The target is a glutaredoxin domain-containing protein.

Target sequence: MKKVSIYSTPWCVYCKMAKKFFEANKINFEEHDVASDAKSRDEMIKKTGQMGVPVIDVGGKIVIGFDQLKLKELLGLK

Starting antibody Fv, with heavy (HC) and light (LC) chains each numbered sequentially: VH: QVQLQQSAAELARPGASVKMSCKASGYSLTDLVIHWIKQRPGQGLEWIGYIYLESGLTEYNQKFRDKTTLTADKSSSTAYMQLSSLTSEDSAVYYCAREAGYSQVLAYWGQGTLVTVSA VL: QAVVTQESALTTSPGETVTLTCRSSTGAVALLGNANWVQEKPDHLFTGLIGGTSNRMPGVPARFSGSLIGDKAALTITGAQTEDEAIYFCALGYGKDRVFGGGTKLTVL

Backbone model:
Amino acid sequence: MKKVSIYSTPWCVYCKMAKKFFEANKINFEEHDVASDAKSRDEMIKKTGQMGVPVIDVGGKIVIGFDQLKLKELLGLK
Amino acid sequence: QVQLQQSAAELARPGASVKMSCKASGYSLTDLVIHWIKQRPGQGLEWIGYIYLESGLTEYNQKFRDKTTLTADKSSSTAYMQLSSLTSEDSAVYYCAREAGYSQVLAYWGQGTLVTVSA
Amino acid sequence: QAVVTQESALTTSPGETVTLTCRSSTGAVALLGNANWVQEKPDHLFTGLIGGTSNRMPGVPARFSGSLIGDKAALTITGAQTEDEAIYFCALGYGKDRVFGGGTKLTVL
Repeated sequence: MKKVSIYSTPWCVYCKMAKKFFEANKINFEEHDVASDAKSRDEMIKKTGQMGVPVIDVGGKIVIGFDQLKLKELLGLK
Repeated sequence: QVQLQQSAAELARPGASVKMSCKASGYSLTDLVIHWIKQRPGQGLEWIGYIYLESGLTEYNQKFRDKTTLTADKSSSTAYMQLSSLTSEDSAVYYCAREAGYSQVLAYWGQGTLVTVSA
Repeated sequence: QAVVTQESALTTSPGETVTLTCRSSTGAVALLGNANWVQEKPDHLFTGLIGGTSNRMPGVPARFSGSLIGDKAALTITGAQTEDEAIYFCALGYGKDRVFGGGTKLTVL
């Protein structure tokens, strides 16, 4: 199973949708709250050059935003 | 390019309810998240809440939770907001706005629906 | 509870750089992770400019930039133009809520 990480904030609507998508597809994920965790925030900015969330890392491949088609492709879904 | 078209102005009496609409059209109509914002004359903006059209998932500013009901018809890309138990404090222009994906910006706004509550 | 504070009015001239600020009553904006800037032009014409503190929307002129300055969010207009005369609202995220500032009326003379 590819390692999935999500960089998120508590108030982010598309982050909430991404997490629900993972749960519905039984995808385990690690969540990084970039509002409260400065190290995770710096890591996200280094990886992407920007501050918007969600940022989703699927086995080292970065998806900026909740792009269901790209996530399905990377996760081997449907 | 998304365009949001809101329903016509409403004139109502105190104690009544009104329901307004926000129809999205144009490109990229998937995963619509529509926010609602209140602007009273000479006042700033107040965030009311949002609805995710695909699932009907809503979140409300607690101030508006007993005043407003957000619903949607995803087949027509239309969000609705109902205001209940109207008072003069509800007289305002109400806007819908689409949140752009990862940027969390209220990028595209409707033209507003004027609600006038008059005895 | 949270209060978002903006300058009530600012005046600039065409070609000058002007910076609008947005302060949270609860602490440094950097800890919130998200500031939005919205422009209101006459006849209630609203346009989103900046989200995620620094992400400019497509179609928004490059002279608009968002940043953090100290404990505040900032909108900078580098080389202001007469069409930039408008009211600028900041919105900050607080959990699932959003709170707008009172807006800054920018006059370009």

All structures and binding outcomes here are computed predictions, with no affinity measurements behind them.

What does HC V33F do in CDR-H1? It gives a predicted loss. Valine rests against target V13 and Y14, whereas the phenylalanine variant cannot be placed reliably. The ring may be too bulky there.

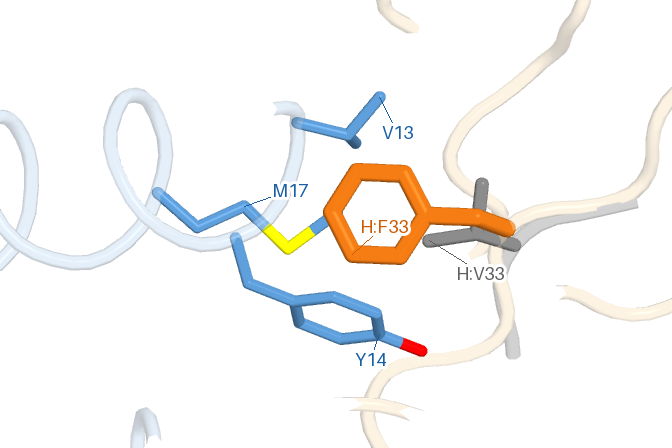
HC V33F overlaid on the earlier pose near target V13, Y14 and M17, with the old side chain gray, the new one orange and target residues blue. The close-ups each come from a single predicted structure, whose polar contacts are dashed; only those that persist from model to model count as bonds in the text.

How does LC N34R fare in CDR-L1? It is predicted to be harmful. Asparagine lies against target W11, and with arginine the binding position becomes uncertain. A long, charged side chain may be awkward beside this tryptophan.

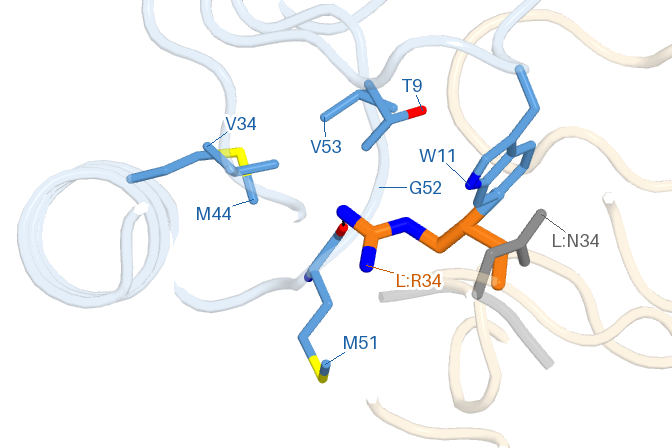
LC N34R near target W11, M51 and G52.

And HC Y52L, in CDR-H2? This variant is a poorer predicted binder. Tyrosine contacts target M17, but leucine yields no dependable complex, suggesting that hydrophobicity alone cannot replace the tyrosine.

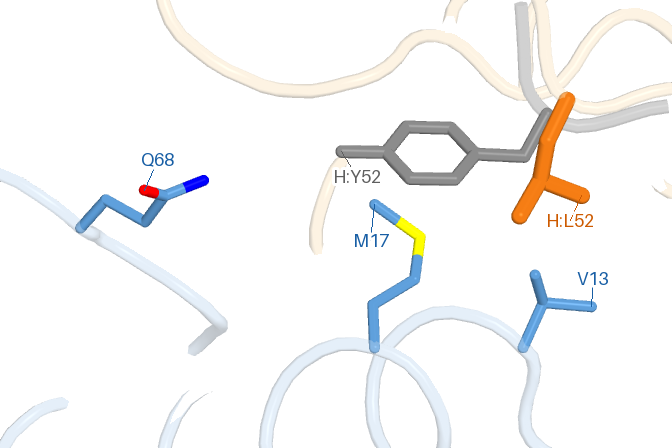
HC Y52L with target V13, M17 and Q68.

What follows from HC G101Q in CDR-H3? A predicted gain, and the variant becomes the template. Glycine only grazes target Y14, while glutamine packs against Y14 and F66 and hydrogen-bonds to the F66 backbone, apparently filling unused space. HC Y102 adds contacts with target Q50 and V53, and LC R98 bonds to the W11 backbone, although HC E99 loses its backbone bond to Y14.

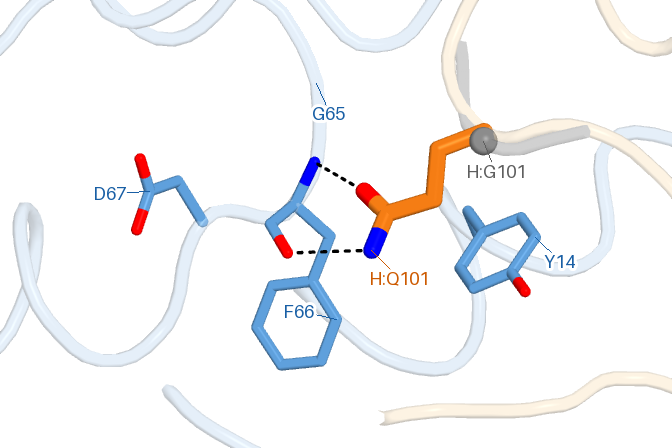
HC G101Q beside target Y14 and F66.

Does HC L32I matter in CDR-H1? It is predicted to be harmless but no help, so the template stays. Both isomers merely brush target Y14, which probably leaves their shape little to influence.

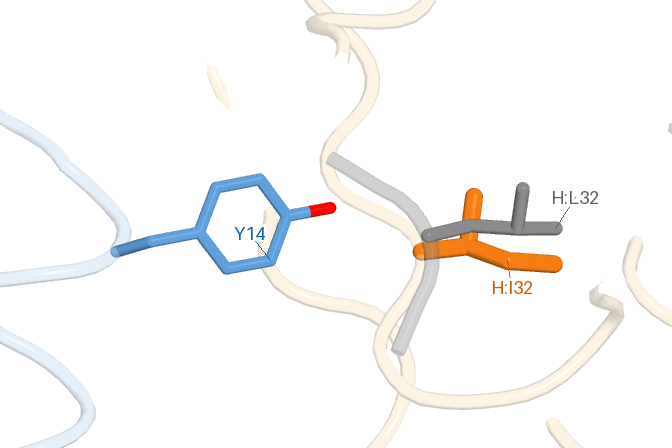
HC L32I next to target Y14.

What about HC D31N + LC L32I? The pair is predicted to be helpful and is carried forward. In CDR-H1, asparagine keeps aspartate's hydrogen bonds to target Y14 and Q68, packs against Q68 and adds a bond to the F66 backbone, plausibly because an amide can donate as well as accept. In CDR-L1, leucine scarcely reaches target W11, whereas isoleucine settles against T9, V34, R41 and M51. HC E99 also recovers its bond to Y14. Either mutation could account for the gain.

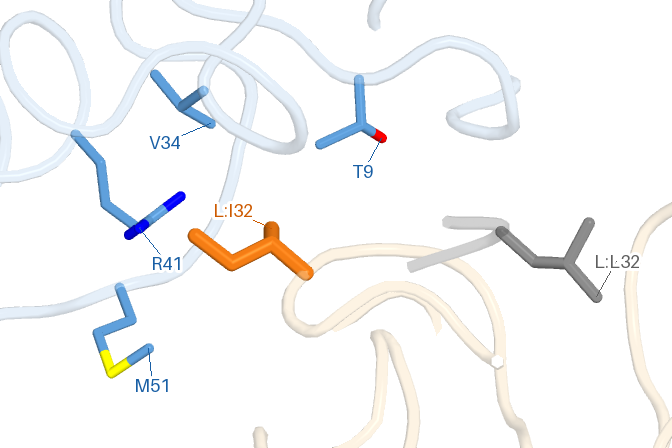
LC L32I with target T9, V34, R41 and M51, the old binder overlaid on the new pose.

Where does HC Y102A lead in CDR-H3? To a better predicted binder, which becomes the template. Tyrosine contacts target Q50, G52, V53 and I64, with hydrogen bonds to Q50 and the G52 backbone. Alanine simply rests on G52 and bonds backbone to backbone with V53. A small side chain may let the main chains meet more comfortably.

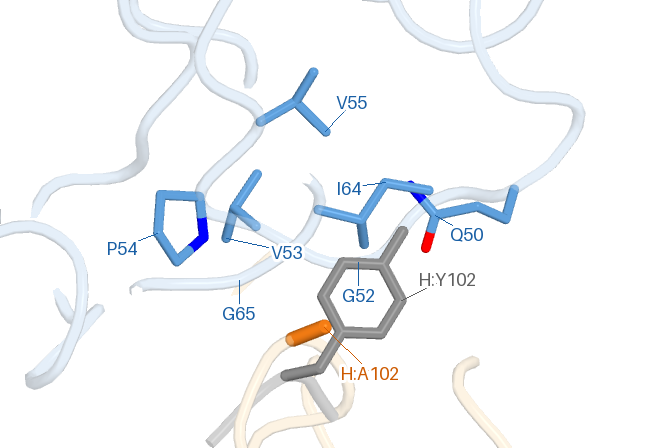
HC Y102A near target Q50, G52, V53 and I64.

How do HC Y50F + LC G95S perform? They bring a predicted loss. In CDR-H2, phenylalanine retains tyrosine's packing against target V13 and M17. In CDR-L3, glycine lightly touches W11, while serine's backbone bonds to target K16. However, HC Q101 stops packing against F66 and LC R98 loses its bond to W11. Those losses may matter more, though neither mutation can be singled out.

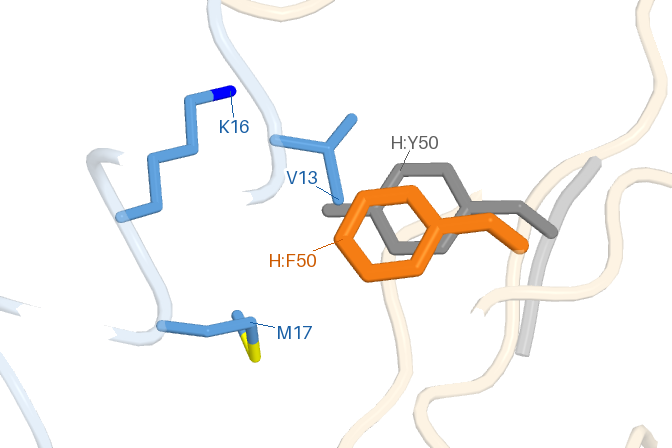
HC Y50F with target V13, K16 and M17.

What happens with HC E59L + HC E99A? The predicted loss is large. In the template, E59 of CDR-H2 forms a salt bridge with target K16, and E99 of CDR-H3 contacts V13 and Y14. The variant has no credible docking arrangement. Leucine cannot make that salt bridge, but alanine's shorter reach could also contribute.

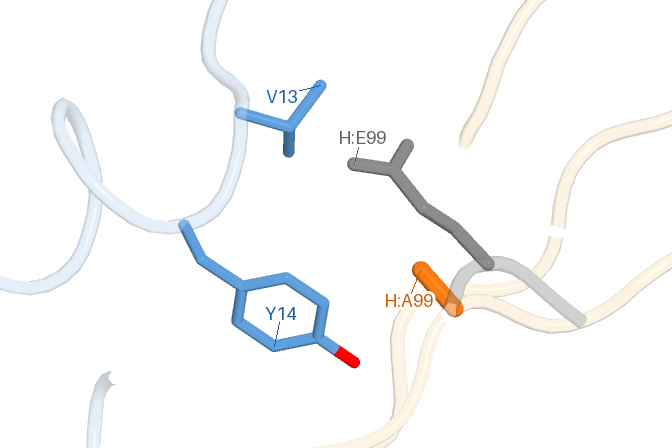
HC E99A overlaid on the earlier pose near target V13 and Y14.

And if the mutations are HC A102K + LC N34E? Together they are predicted to be harmful. Lysine keeps the backbone bond to target V53 but trades G52 packing for I64. Glutamate preserves asparagine's W11 contact and adds hydrogen bonds to target T9 and the W11 backbone, while HC E99 loses its bond to Y14. The contacts offer no clear explanation, although burying new charges could be costly.

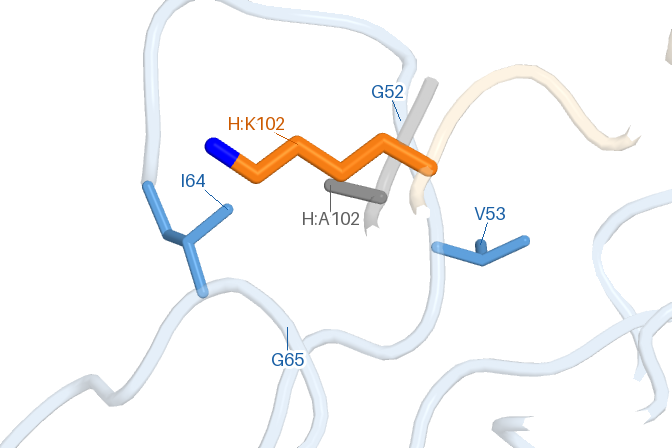
HC A102K beside target G52, V53 and I64.

What does HC Y52D do? It makes a far poorer predicted binder. Tyrosine now both contacts target M17 and hydrogen-bonds to Q68, and aspartate leaves the complex ill-defined. Like leucine, it lacks the ring and distant hydroxyl that seem to bridge those residues.

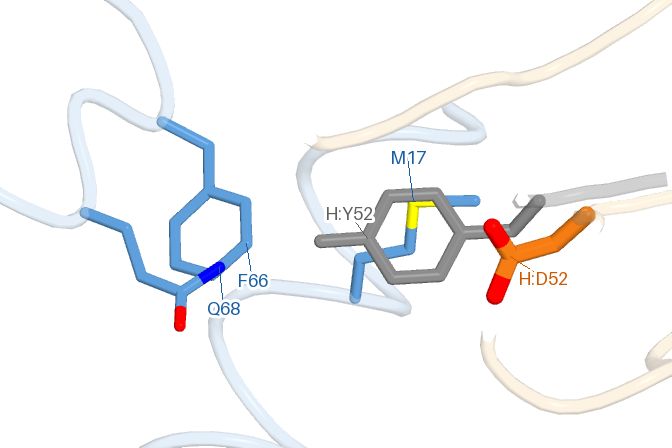
HC Y52D with target M17, F66 and Q68.

How about HC E59Y? It causes a large predicted loss. The salt bridge to target K16 disappears, and tyrosine finds no lasting partner. Despite new contacts elsewhere, HC N31, Y50 and Y52 lose links to target F66, M17 and Q68, respectively. With the leucine variant, this suggests that the charge pair helps position the heavy chain.

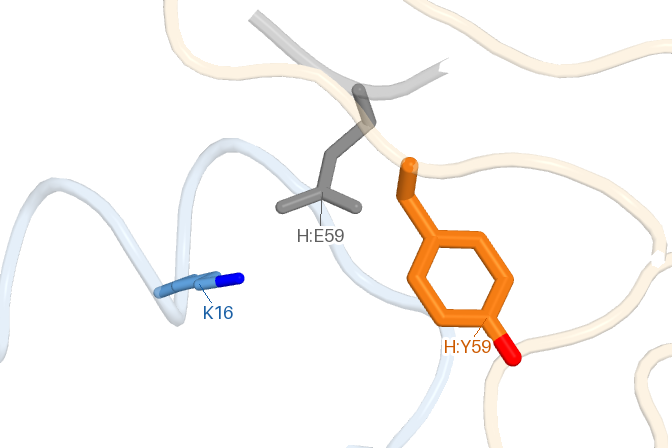
HC E59Y near target K16.

What comes of HC Q104Y in CDR-H3? It is predicted to be very harmful. Glutamine sits against target C12, whereas tyrosine turns to W11. LC G33 gains a backbone bond to W11, but HC Y50 leaves M17 and HC A102 leaves G52. The ring may be pushing its neighbours out of place.

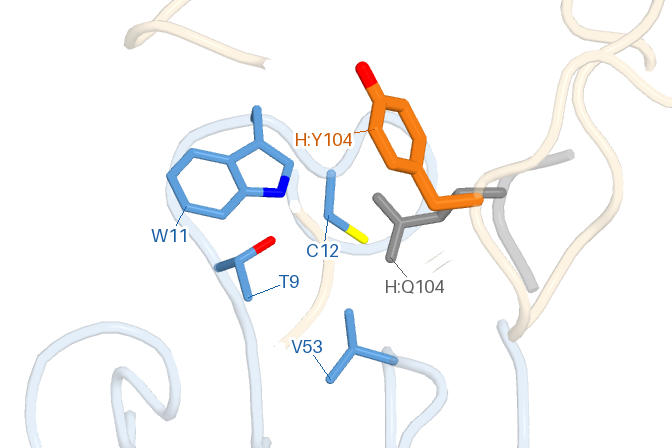
HC Q104Y among target T9, W11, C12 and V53.

How does HC V33D + LC N55L compare with the template? It is a much poorer predicted binder. Aspartate adds a hydrogen bond to target Y14 but gives up valine's V13 packing. Position 55, in CDR-L2, stays at the fringe near G52 with either residue. Other contacts shift, and the same links to F66, M17 and Q68 vanish as with E59Y. A charge may suit valine's hydrophobic seat badly, but its effect is not isolated.

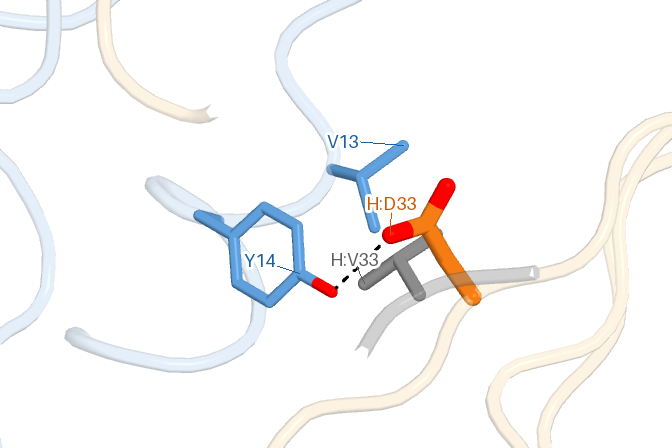
HC V33D against target V13 and Y14.

What is the effect of HC L57T + LC N34W? A predicted gain, making this the new template. In CDR-H2, threonine keeps leucine's contact with target M17 and drops the one with K20. Tryptophan packs against target W11, as asparagine does, and LC R98 now packs there too, while HC E99 releases Y14. A broad, uncharged ring may suit W11, though the credit belongs to the pair.

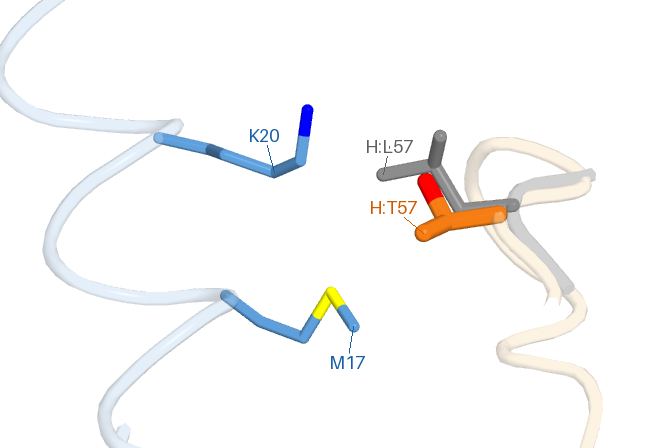
HC L57T with target M17 and K20.

What about HC T57W + LC R98K? Here the predicted loss is large. Tryptophan extends threonine's M17 contact to target K16 and K20. In CDR-L3, lysine keeps arginine's bond to the W11 backbone but not its packing. HC E99 regains Y14, while HC A102 loses G52. Crowding at the target helix or the loss of arginine's flat face could be responsible.

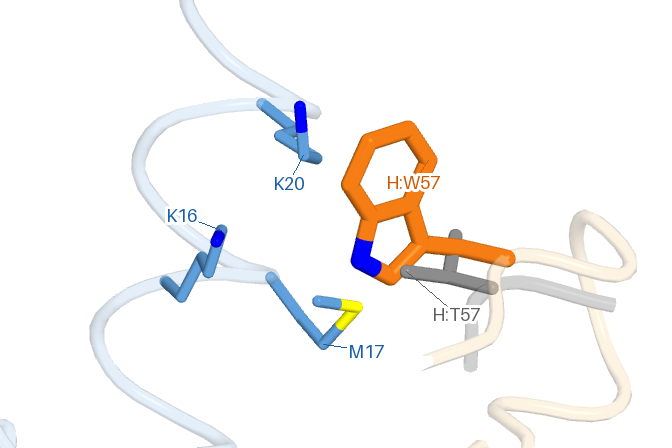
HC T57W near target K16, M17 and K20.

How do HC E99I + LC G95M turn out? They are predicted to be strongly harmful. In the template, glutamate contacts target V13 and glycine skims P10 and W11; the variant has no convincing placement. Branching at position 99 or bulk at position 95 might distort the CDR3 loops.

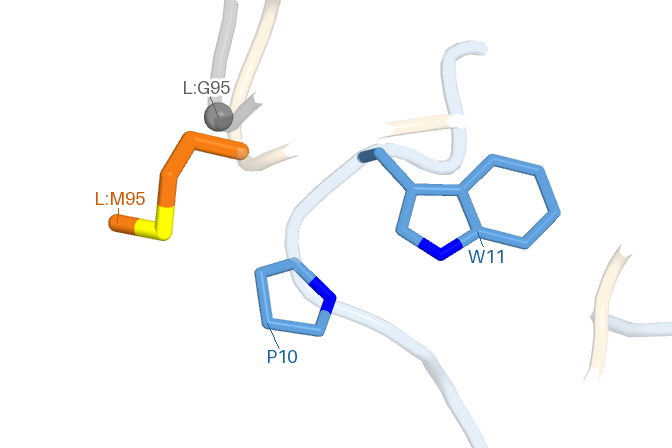
LC G95M beside target P10 and W11.

What does LC N55D bring? A large predicted loss. Asparagine hardly meets target M51 and G52, whereas aspartate hydrogen-bonds to the G52 backbone. HC E99 regains Y14 and HC Q104 packs against C12, but HC A102 comes off G52. That shift may matter, although the contacts do not explain so large a drop.

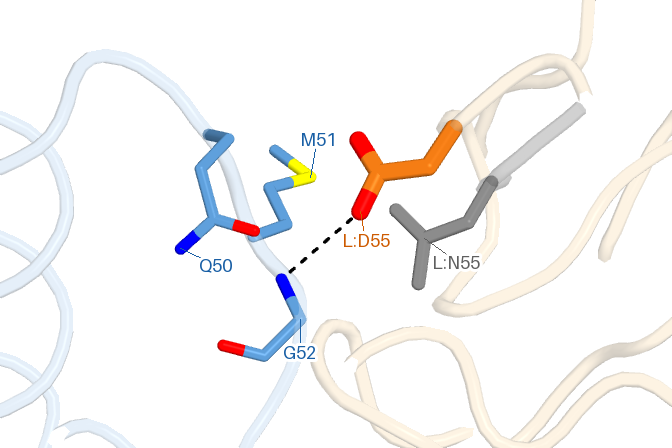
LC N55D near target Q50, M51 and G52.

The best design overall carries HC D31N + L57T + G101Q + Y102A and LC L32I + N34W. It is a far better predicted binder than the start, with a confidently modelled interface.

Final sequence: VH: QVQLQQSAAELARPGASVKMSCKASGYSLTNLVIHWIKQRPGQGLEWIGYIYLESGTTEYNQKFRDKTTLTADKSSSTAYMQLSSLTSEDSAVYYCAREAQASQVLAYWGQGTLVTVSA VL: QAVVTQESALTTSPGETVTLTCRSSTGAVALIGWANWVQEKPDHLFTGLIGGTSNRMPGVPARFSGSLIGDKAALTITGAQTEDEAIYFCALGYGKDRVFGGGTKLTVL

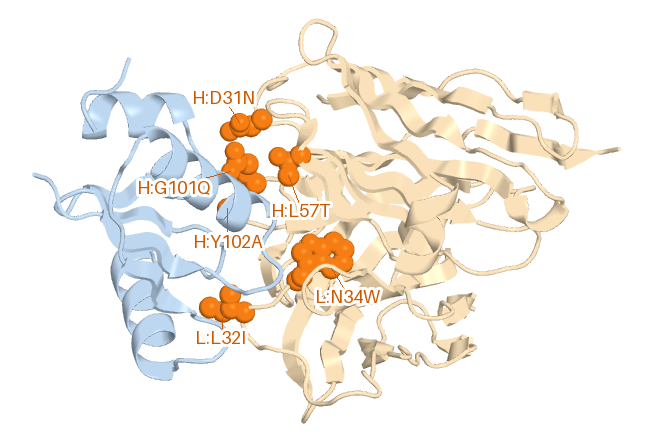
The final complex, with the target pale blue, the binder pale orange and side chains that differ from the start as orange spheres.

So what does this target want from a binder? Along its V13 to M17 helix, the predictions favor compact, hydrophobic HC V33, aromatic HC Y50 and Y52, modestly sized HC T57, and acidic HC E59 opposite K16, with HC E99 retained beside V13. Amides at HC 31 and 101 reach the target's F66 backbone, and a small residue at HC 102 suits G52 and V53. LC W34 and R98 pack against target W11, while hydrophobic LC I32 meets V34, R41 and M51.

The predictions argue against bulk at HC 33 and 104, replacing HC Y52 or E59, and adding charge at LC 34 or 55. Less certainly, because the mutations come in pairs, they favor keeping glycine at LC 95. Extra contacts alone are a poor guide: several variants that add them while disturbing the hold on target M17, G52 or F66 are poorer predicted binders.